User: The target is a DUF6894 family protein from Alphaproteobacteria.

Target sequence: MPQLFIHTTNSTFSSRDAGADYDSVDAAMAFGVQGAIAIASDEVNGGKSGAAVEVAVEREDGSVVLRSTVAVSVHPLLTLDPFTPGTTRPNAG

Starting minibinder: SESLNYDKSLSFDENVERLSEIIRKAFTSFLRAAKEAKERGEDPAEVVIERPGFGQVLLSSQSRELGEENGRKLLEAIVERLAQ

In silico complex, binder last:
Amino acid sequence: MPQLFIHTTNSTFSSRDAGADYDSVDAAMAFGVQGAIAIASDEVNGGKSGAAVEVAVEREDGSVVLRSTVAVSVHPLLTLDPFTPGTTRPNAG
Amino acid sequence: SESLNYDKSLSFDENVERLSEIIRKAFTSFLRAAKEAKERGEDPAEVVIERPGFGQVLLSSQSRELGEENGRKLLEAIVERLAQ
């Protein structure tokens, strides 16, 4: 199988790797997804409520054979604060 | 988004500076782990370079232009700079 290259992109960066000989396109994608999961987790652990990382498996010429998106999101559920009284706070402005 | 690939039109030191700025923004939790390792007396680069997100993406992308040995040296320089 010809070499395949993993192109990783999020809102901050893009990066294309050095390429490798994979057993299949799916094996290349699985490897790329592993890295994307770690990157998305890093973004969320760093304070973001969500992250999306695109993975493209490319041929040497840059043509895309397969694409995936890895997304992690944290959705706050509404918690019933027994209430916050309708008090006016000092303006922090 | 900015490219994390080594730019052959720039010097090694210019690439270290450029990539450090992008990595500082994009890999916050990895860099926190590197700083914590340094506080424990461990090598910050060794702690993070082999992690899937950091090493798998960054080392391989720098190795594209530099080969694995020099790509690793580049990333070690960056992590040490950022883990101060």
């Amino acid at each position: 199988m010809p070499q395949l290259f993993i192109h990783t992109t999020n809102s901050t960066f893009s990066s294309r790797d050095a390429g490798a000989d994979y057993d299949s396109v799916d094996a290349a994608m699985a490897f790329g997804v592993q890295g994307a999961i770690a990157i998305a987790s890093d973004e969320v652990n760093g304070g973001k409520s969500g992250a999306a990382v695109e993975v493209a498996v490319e041929r040497e010429d840059g043509s895309v054979v397969l694409r995936s998106t890895v997304a992690v999101s944290v959705h706050p559920l509404l918690t019933l604060d027994p209430f916050t009284p309708g008090t006016t706070r000092p303006n922090a402005g | 988004s900015e490219s994390l690939n080594y730019d052959k039109s720039l010097s090694f030191d210019e690439n270290v500076e450029r990539l450090s700025e992008i990595i500082r923004k994009a890999f916050t939790s990895f860099l926190r782990a590197a700083k914590e390792a340094k506080e424990r007396g461990e090598d910050p680069a060794e702690v993070v370079i082999e992690r899937p997100g950091f090493g798998q993406v960054l080392l391989s992308s720098q190795s594209r232009e530099l080969g694995e040995e020099n790509g690793r040296k580049l990333l070690e320089a960056i992590v040490e700079r950022l883990a101060q």

Reply: All structures and outcomes here come from computed predictions, and none has been checked by experiment.

User: The first candidate is Ser61Glu, in the binder's fourth helix. What happens?

Reply: Ser61 hydrogen-bonds to the target's Ser15. With glutamate, predicted affinity is much lower, and the binder has no reliable placement. A longer, charged side chain probably fits poorly against this target strand.

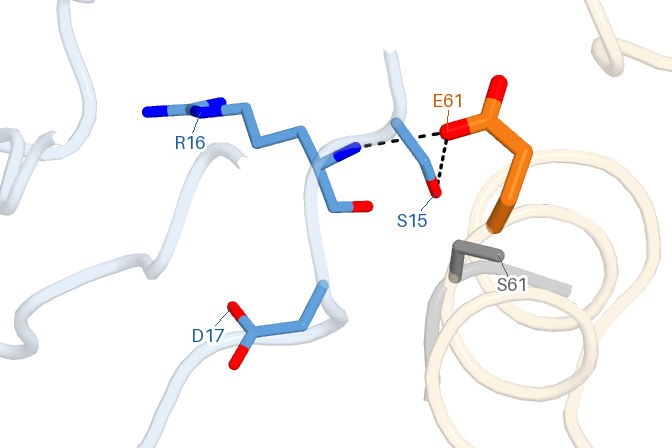
Ser61Glu is shown near target Ser15, Arg16 and Asp17, with the old side chain gray, the new one orange and target residues blue. Only one of the repeated predictions is pictured each time, with dashes for its possible hydrogen bonds; the description keeps to bonds found in a majority of the models.

User: What about Arg32Val, in the second helix?

Reply: Arg32 only grazes the target's Asn45 and Gly46. The candidate is far inferior to the start by the score, and its docking is uncertain. Such light contacts don't explain the loss, though valine's low helix propensity may contribute.

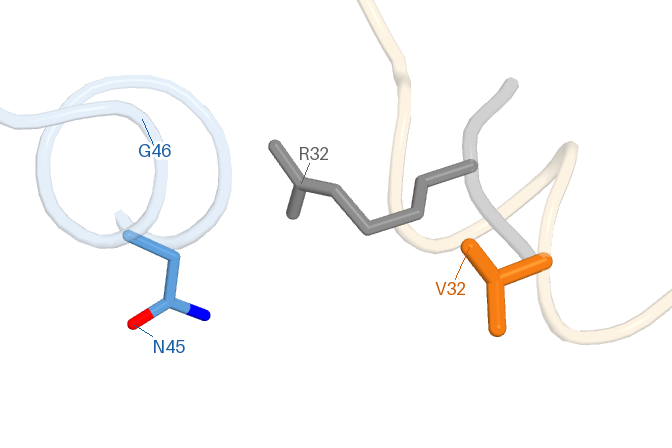
Arg32Val is shown beside target Asn45 and Gly46.

User: And Leu4Tyr together with Ser60Glu?

Reply: Leu4, in the opening loop, rests on target Phe13 and Ser15 and pairs its backbone with Ser14. Ser60, in the fourth helix, hydrogen-bonds to the backbone of target Ala18. Predicted affinity is far lower, and no convincing complex emerges. Either larger side chain could crowd these backbone bonds.

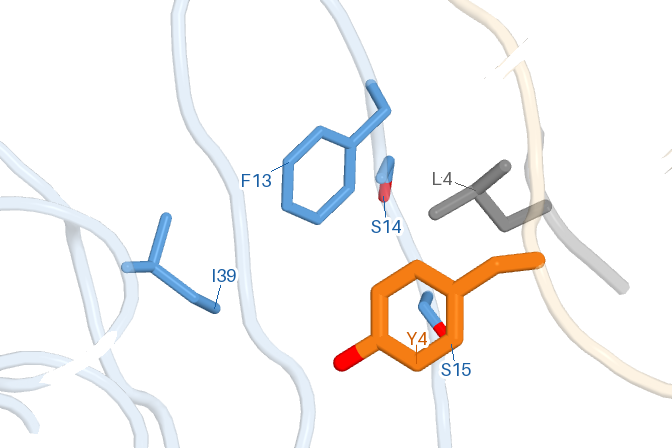
Leu4Tyr appears with target Phe13, Ser14, Ser15 and Ile39.

User: How does Ile22Tyr with Val57Ser fare?

Reply: Ile22, in the first helix, brushes target Thr12 and Phe13, while Val57, in the fourth, packs against target Phe13 and Ile39. By the score this pair is greatly inferior, with no dependable pose. Serine may leave that hydrophobic patch poorly covered, but the tyrosine could also be responsible.

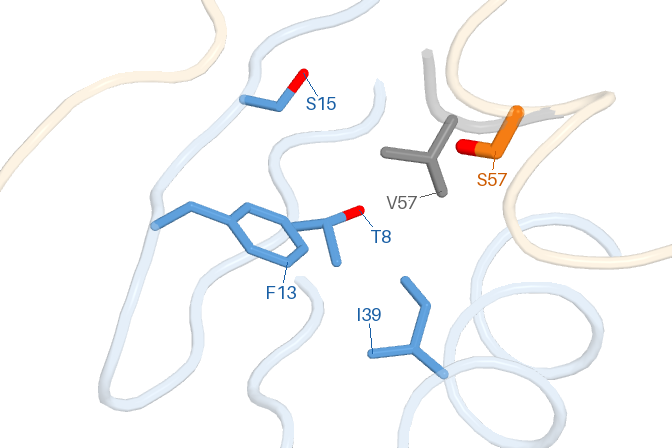
Val57Ser is laid onto the earlier design's pose, near target Phe13, Ser15 and Ile39.

User: What does Phe27Val do?

Reply: Phe27, in the loop after the first helix, lies against target Phe13. Predicted affinity is much lower, so the start remains the best design so far. The binder's position becomes unclear, perhaps because valine cannot replace the ring's broad contact.

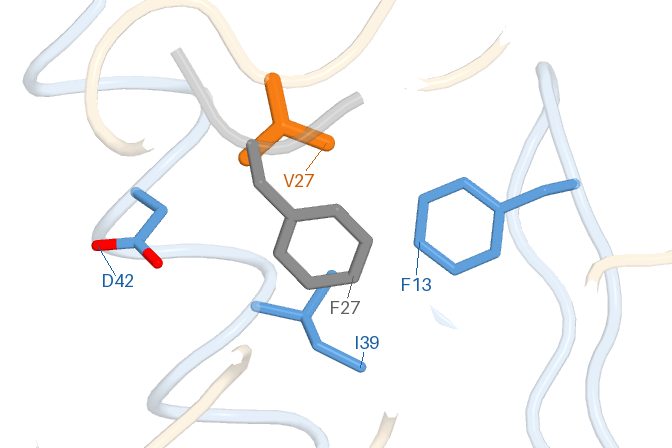
Phe27Val is shown with target Phe13, Ile39 and Asp42.

User: And Phe30Met, in the second helix?

Reply: Phe30 leans on target Asp42 and hydrogen-bonds to it through the backbone. This candidate is superior by the score and becomes the best design so far. Met30 keeps the bond but gives up the packing, while binder Phe54 settles against target Ala38 and Asp42. Flexible methionine may make room for it.

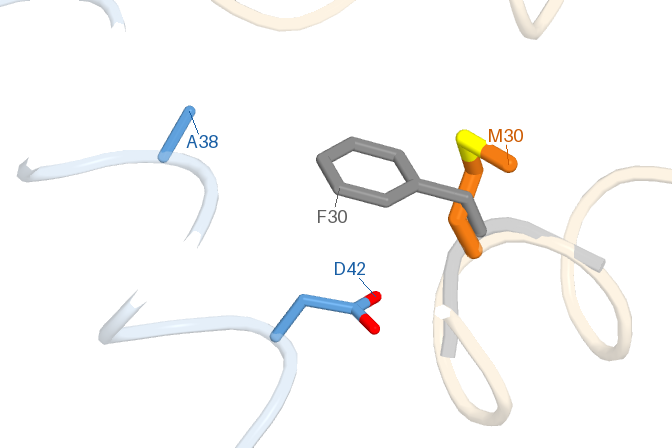
Phe30Met appears beside target Ala38 and Asp42.

User: With Met30 carried forward, what about Asn5Ser plus Arg64Tyr?

Reply: Asn5, in the opening loop, hydrogen-bonds to the backbone of target Arg16. Arg64, in the fourth helix, lies along target Arg16, Asp17 and Ala18, close to Arg16's like charge, and bonds to Asp17's backbone. The pair gives far lower predicted affinity and no trustworthy placement. Lost hydrogen bonds may outweigh any relief from repulsion.

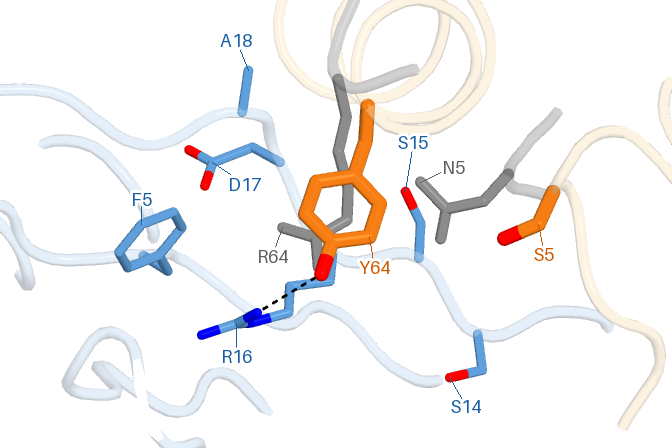
Arg64Tyr and Asn5Ser are shown along target Ser14 through Ala18.

User: What happens with Gln56Tyr, in the fourth helix?

Reply: Gln56 touches target Phe31 and hydrogen-bonds to its backbone. Tyrosine is inferior by the score. It still touches Phe31, packs against target Asp17 and bonds to target Asp17 and Tyr22, while binder Arg64 stops packing against Asp17. The new contacts apparently don't repay those displaced.

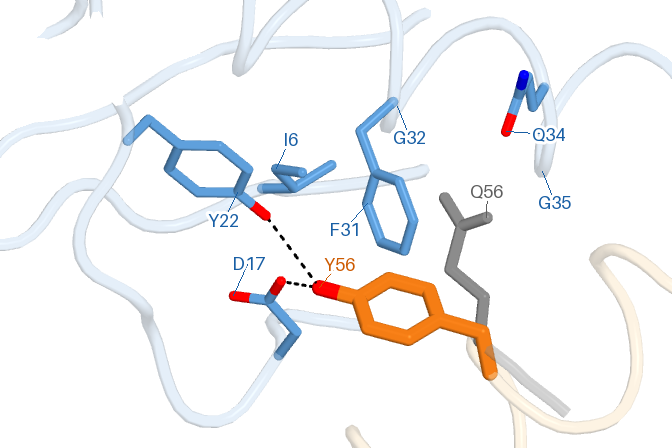
Gln56Tyr appears among target residues including Asp17, Tyr22 and Phe31.

User: And Ser1Tyr, at the binder's amino terminus?

Reply: Ser1 rests against target Phe13. The change leaves predicted affinity lower, although tyrosine spreads across target Thr9, Thr12, Phe13 and Ser14. The contacts don't account for this result.

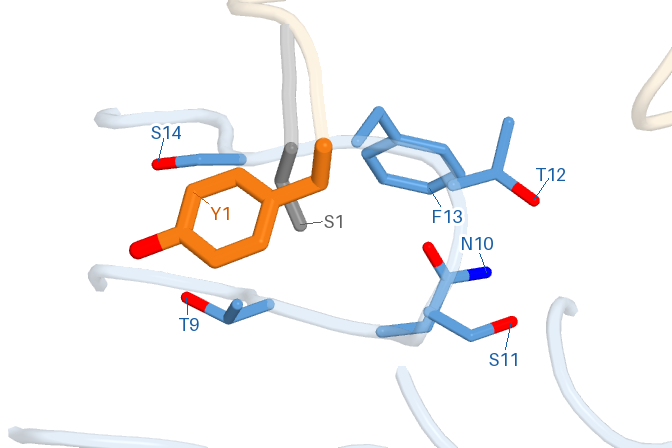
Ser1Tyr is shown with target Thr9 through Ser14.

User: How about Glu2Gln with Ser60Ile?

Reply: Glu2, in the opening loop, pairs its backbone with target Thr12 and Ser14, and Ser60 bonds to target Ala18. The candidate is far inferior by the score and cannot be placed with confidence. Glutamine could make the same backbone bonds, which casts suspicion on the bulky isoleucine, but neither change is isolated.

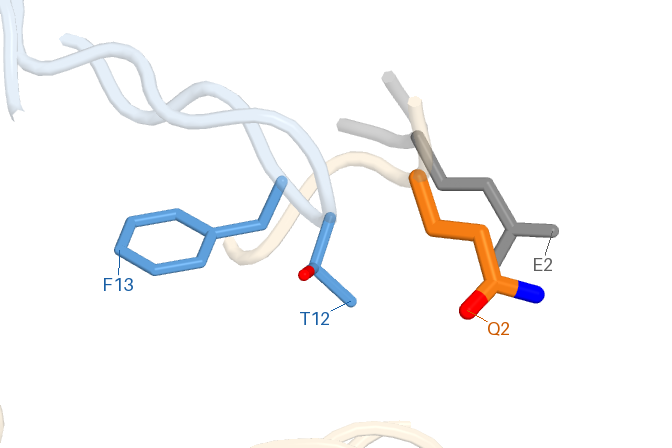
Glu2Gln appears beside target Thr12 and Phe13.

User: What does Asn5Ala do?

Reply: Asn5 bonds to the backbone of target Arg16. Predicted affinity is much lower with alanine, which makes no consistent target contact. Binder Arg64 shifts its hydrogen bond from target Asp17's backbone to Arg16's, and binder Val57 gains packing against target Phe13. The asparagine amide likely helps anchor the opening loop.

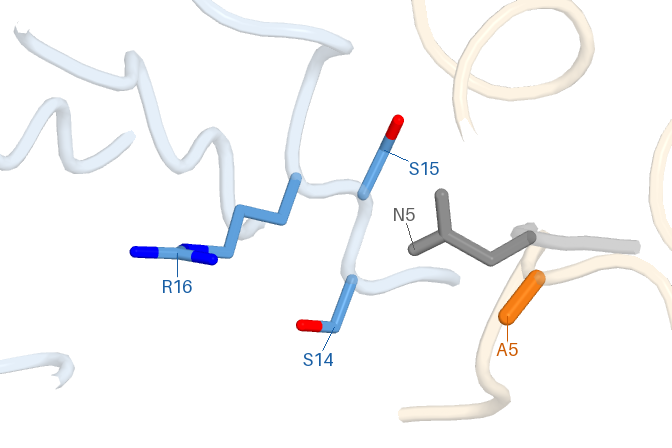
Asn5Ala is shown with target Ser14, Ser15 and Arg16.

User: And Ser60Val by itself?

Reply: Ser60 holds the backbone of target Ala18 through both its own backbone and its hydroxyl. By the score, valine is greatly inferior, and the docking is unresolved. Losing the hydroxyl, adding a branched side chain, or both may be the cause.

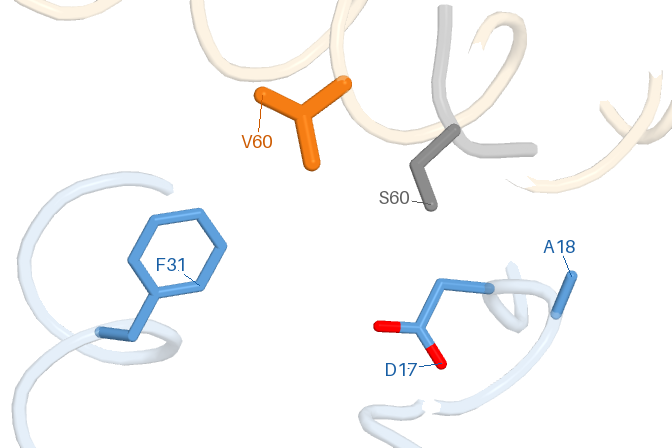
Ser60Val appears near target Asp17, Ala18 and Phe31.

User: How does Phe27Leu compare with the best design so far?

Reply: In that design, Phe27 contacts target Phe13, Ile39 and Asp42. Leucine gives far lower predicted affinity. It merely skims Asp42, and binder Arg64 loses its bond to target Asp17's backbone. Hydrophobicity alone seems insufficient without the ring's reach and shape.

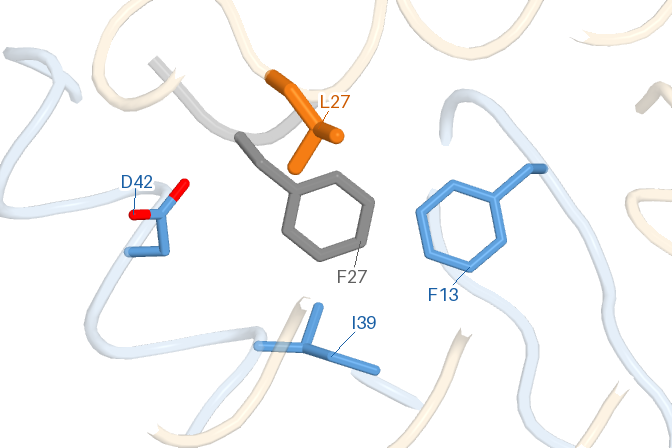
Phe27Leu is shown with target Phe13, Ile39 and Asp42.

User: What about Gln56Lys plus Ser60Ala?

Reply: Gln56 packs against target Phe31 and bonds to its backbone, and Ser60 bonds to target Ala18. This candidate is much inferior by the score, with no credible pose. Both changes alter groups that bond to the target's backbone, so either could be to blame.

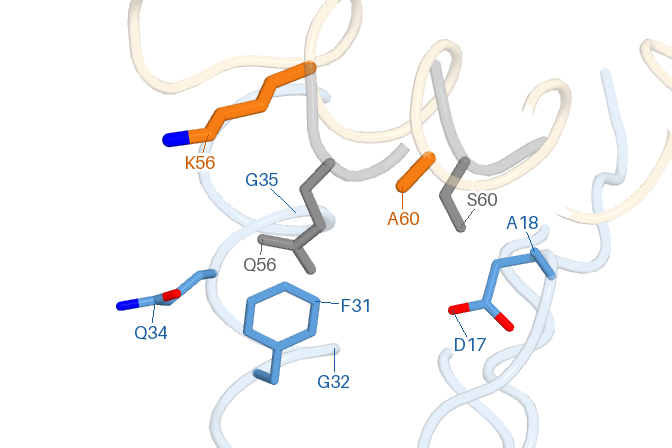
Gln56Lys and Ser60Ala are laid onto the earlier design's pose, near target Asp17, Ala18, Phe31 and Gly35.

User: And Arg32His with Gly53Met?

Reply: Arg32 grazes target Asn45, while Gly53, in the fourth helix, just reaches target Gln34, Gly35 and Ala38. Predicted affinity is higher, making this the best design so far. His32 has no stable target contact, whereas Met53 packs against target Ala38 and Asp42.

Nearby, binder Arg51 gains a salt bridge with target Asp42, and binder Pro52 meets target Ala38, while binder Phe54 leaves both. Binder Gln56 moves its hydrogen bond from target Phe31's backbone to Gly35's. Methionine plausibly fills space against the target helix, though the credit cannot be divided between the changes.

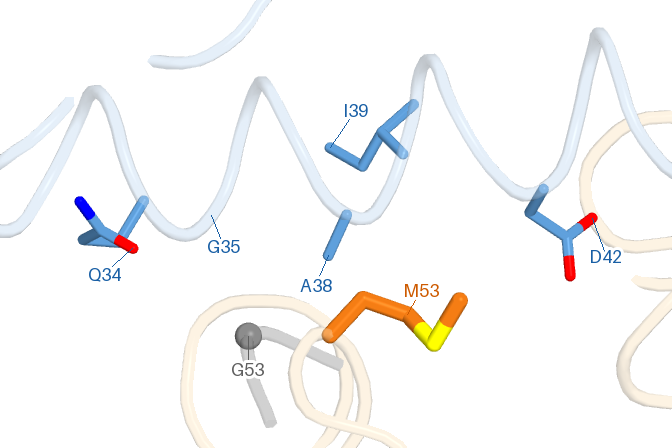
Gly53Met appears with target Gln34, Gly35, Ala38, Ile39 and Asp42.

User: With Met30, His32 and Met53 in place, what does Phe27Lys do?

Reply: Phe27 now rests on target Phe13 and Asp42. Lysine is far inferior by the score and only brushes target Gly46. Binder Thr28 loses its backbone bond to Asp42, binder Ser29 trades packing there for a hydrogen bond, and binder Leu4 leaves target Ser15. The ring probably supports the surrounding interface too.

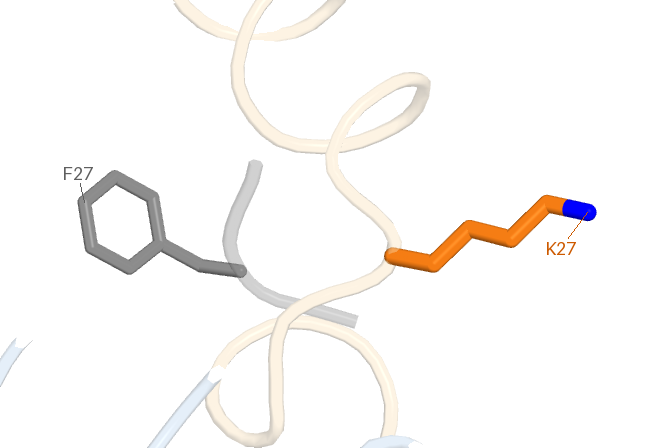
Phe27Lys is shown with the old binder laid onto the new pose and no target residue near enough to draw.

User: What about Ser3His, in the opening loop?

Reply: Ser3 lightly touches target Ser14. Predicted affinity comes out much lower. Histidine touches Ser14 just as lightly, but packing is lost between binder Pro52 and target Ala38, and between binder Arg64 and target Asp17. The local contacts offer no explanation.

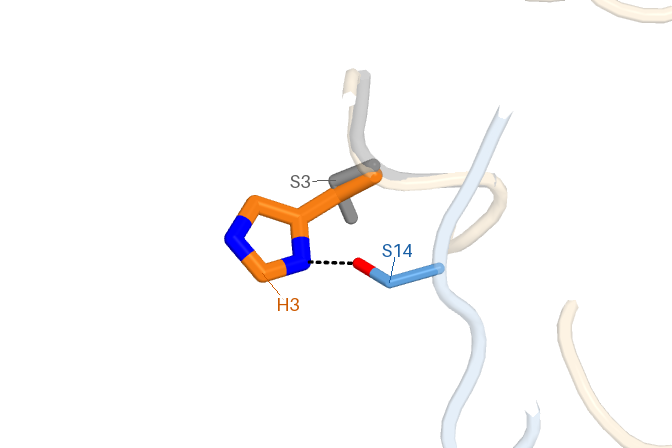
Ser3His appears beside target Ser14.

User: And Pro52Ala?

Reply: Pro52 begins the fourth helix and sits against target Ala38. By the score, alanine is greatly inferior, and the binder's placement is doubtful. Proline's rigid ring may set the start of the helix and position its neighbors.

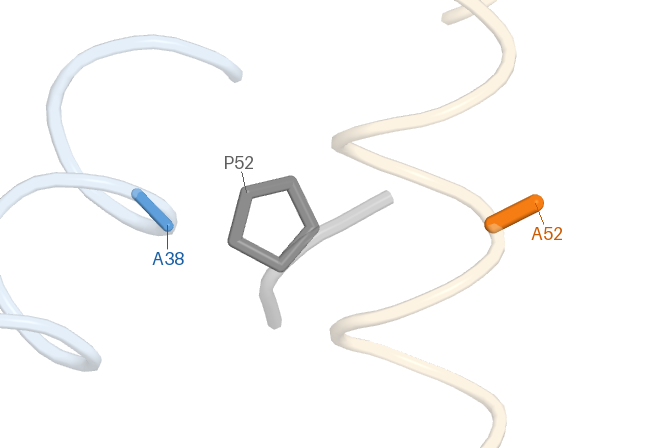
Pro52Ala is laid onto the earlier design's pose beside target Ala38.

User: How does Leu4Val with Ser60Glu fare?

Reply: Leu4 contacts target Phe13 and Ser15 and pairs with Ser14, while Ser60 touches target Asp17 and bonds to Ala18. Predicted affinity is lower, so neither change is kept. Val4 preserves leucine's contacts. Glu60 still bonds to Ala18's backbone but loses the backbone-to-backbone bond, and it brings a negative charge close to Asp17.

Binder Met53 gains packing against target Phe13 and Ile39, and binder Val57 gains a backbone bond to target Ser15. However, binder Ala26 leaves target Thr12, and binder Phe27 and Thr28 lose their hold on target Asp42. Charge repulsion may contribute, though the changes' effects cannot be separated.

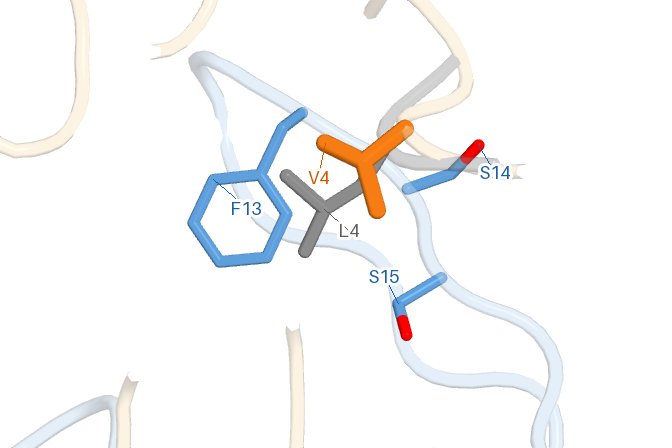
Leu4Val is shown with target Phe13, Ser14 and Ser15.

User: Which design is best overall?

Reply: It carries Phe30Met, Arg32His and Gly53Met. It is far superior to the start by the score, and its interface is predicted with confidence.

Final sequence: SESLNYDKSLSFDENVERLSEIIRKAFTSMLHAAKEAKERGEDPAEVVIERPMFGQVLLSSQSRELGEENGRKLLEAIVERLAQ

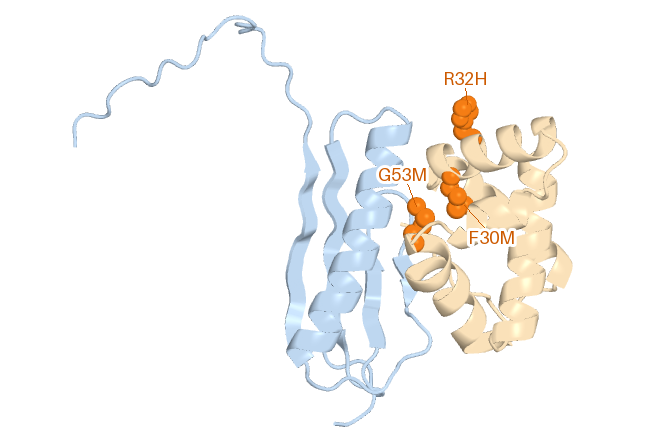
The whole final complex shows the target in pale blue and the binder in pale orange, with side chains that differ from the start as orange spheres.

User: What does this target want from a binder?

Reply: The predictions favor an opening loop that pairs with target Thr12 and Ser14 through the backbones of binder positions 2 and 4, with the binder's Asn5 amide reaching target Arg16. They also favor hydrophobic cover for target Phe13 from binder Leu4, Ala26, Val57 and especially the aromatic Phe27.

Along the target helix, the preferred design surrounds target Asp42 with backbone bonds from binder positions 28 to 30 and a salt bridge from binder Arg51. It has a flexible methionine at 30, while the binder's rigid Pro52 and nonpolar Met53 cover target Ala38. Further along the binder's fourth helix, the predictions favor hydrogen-bonding side chains: glutamine at 56, small serines at 60 and 61 and, less certainly, arginine at 64.

They disfavor replacing the ring at binder position 27, putting valine at 32 or 60, and placing glutamate at 61 or probably 60. They also disfavor tyrosine at 1 or 56 and histidine at 3, even where the larger side chain touches more of the target.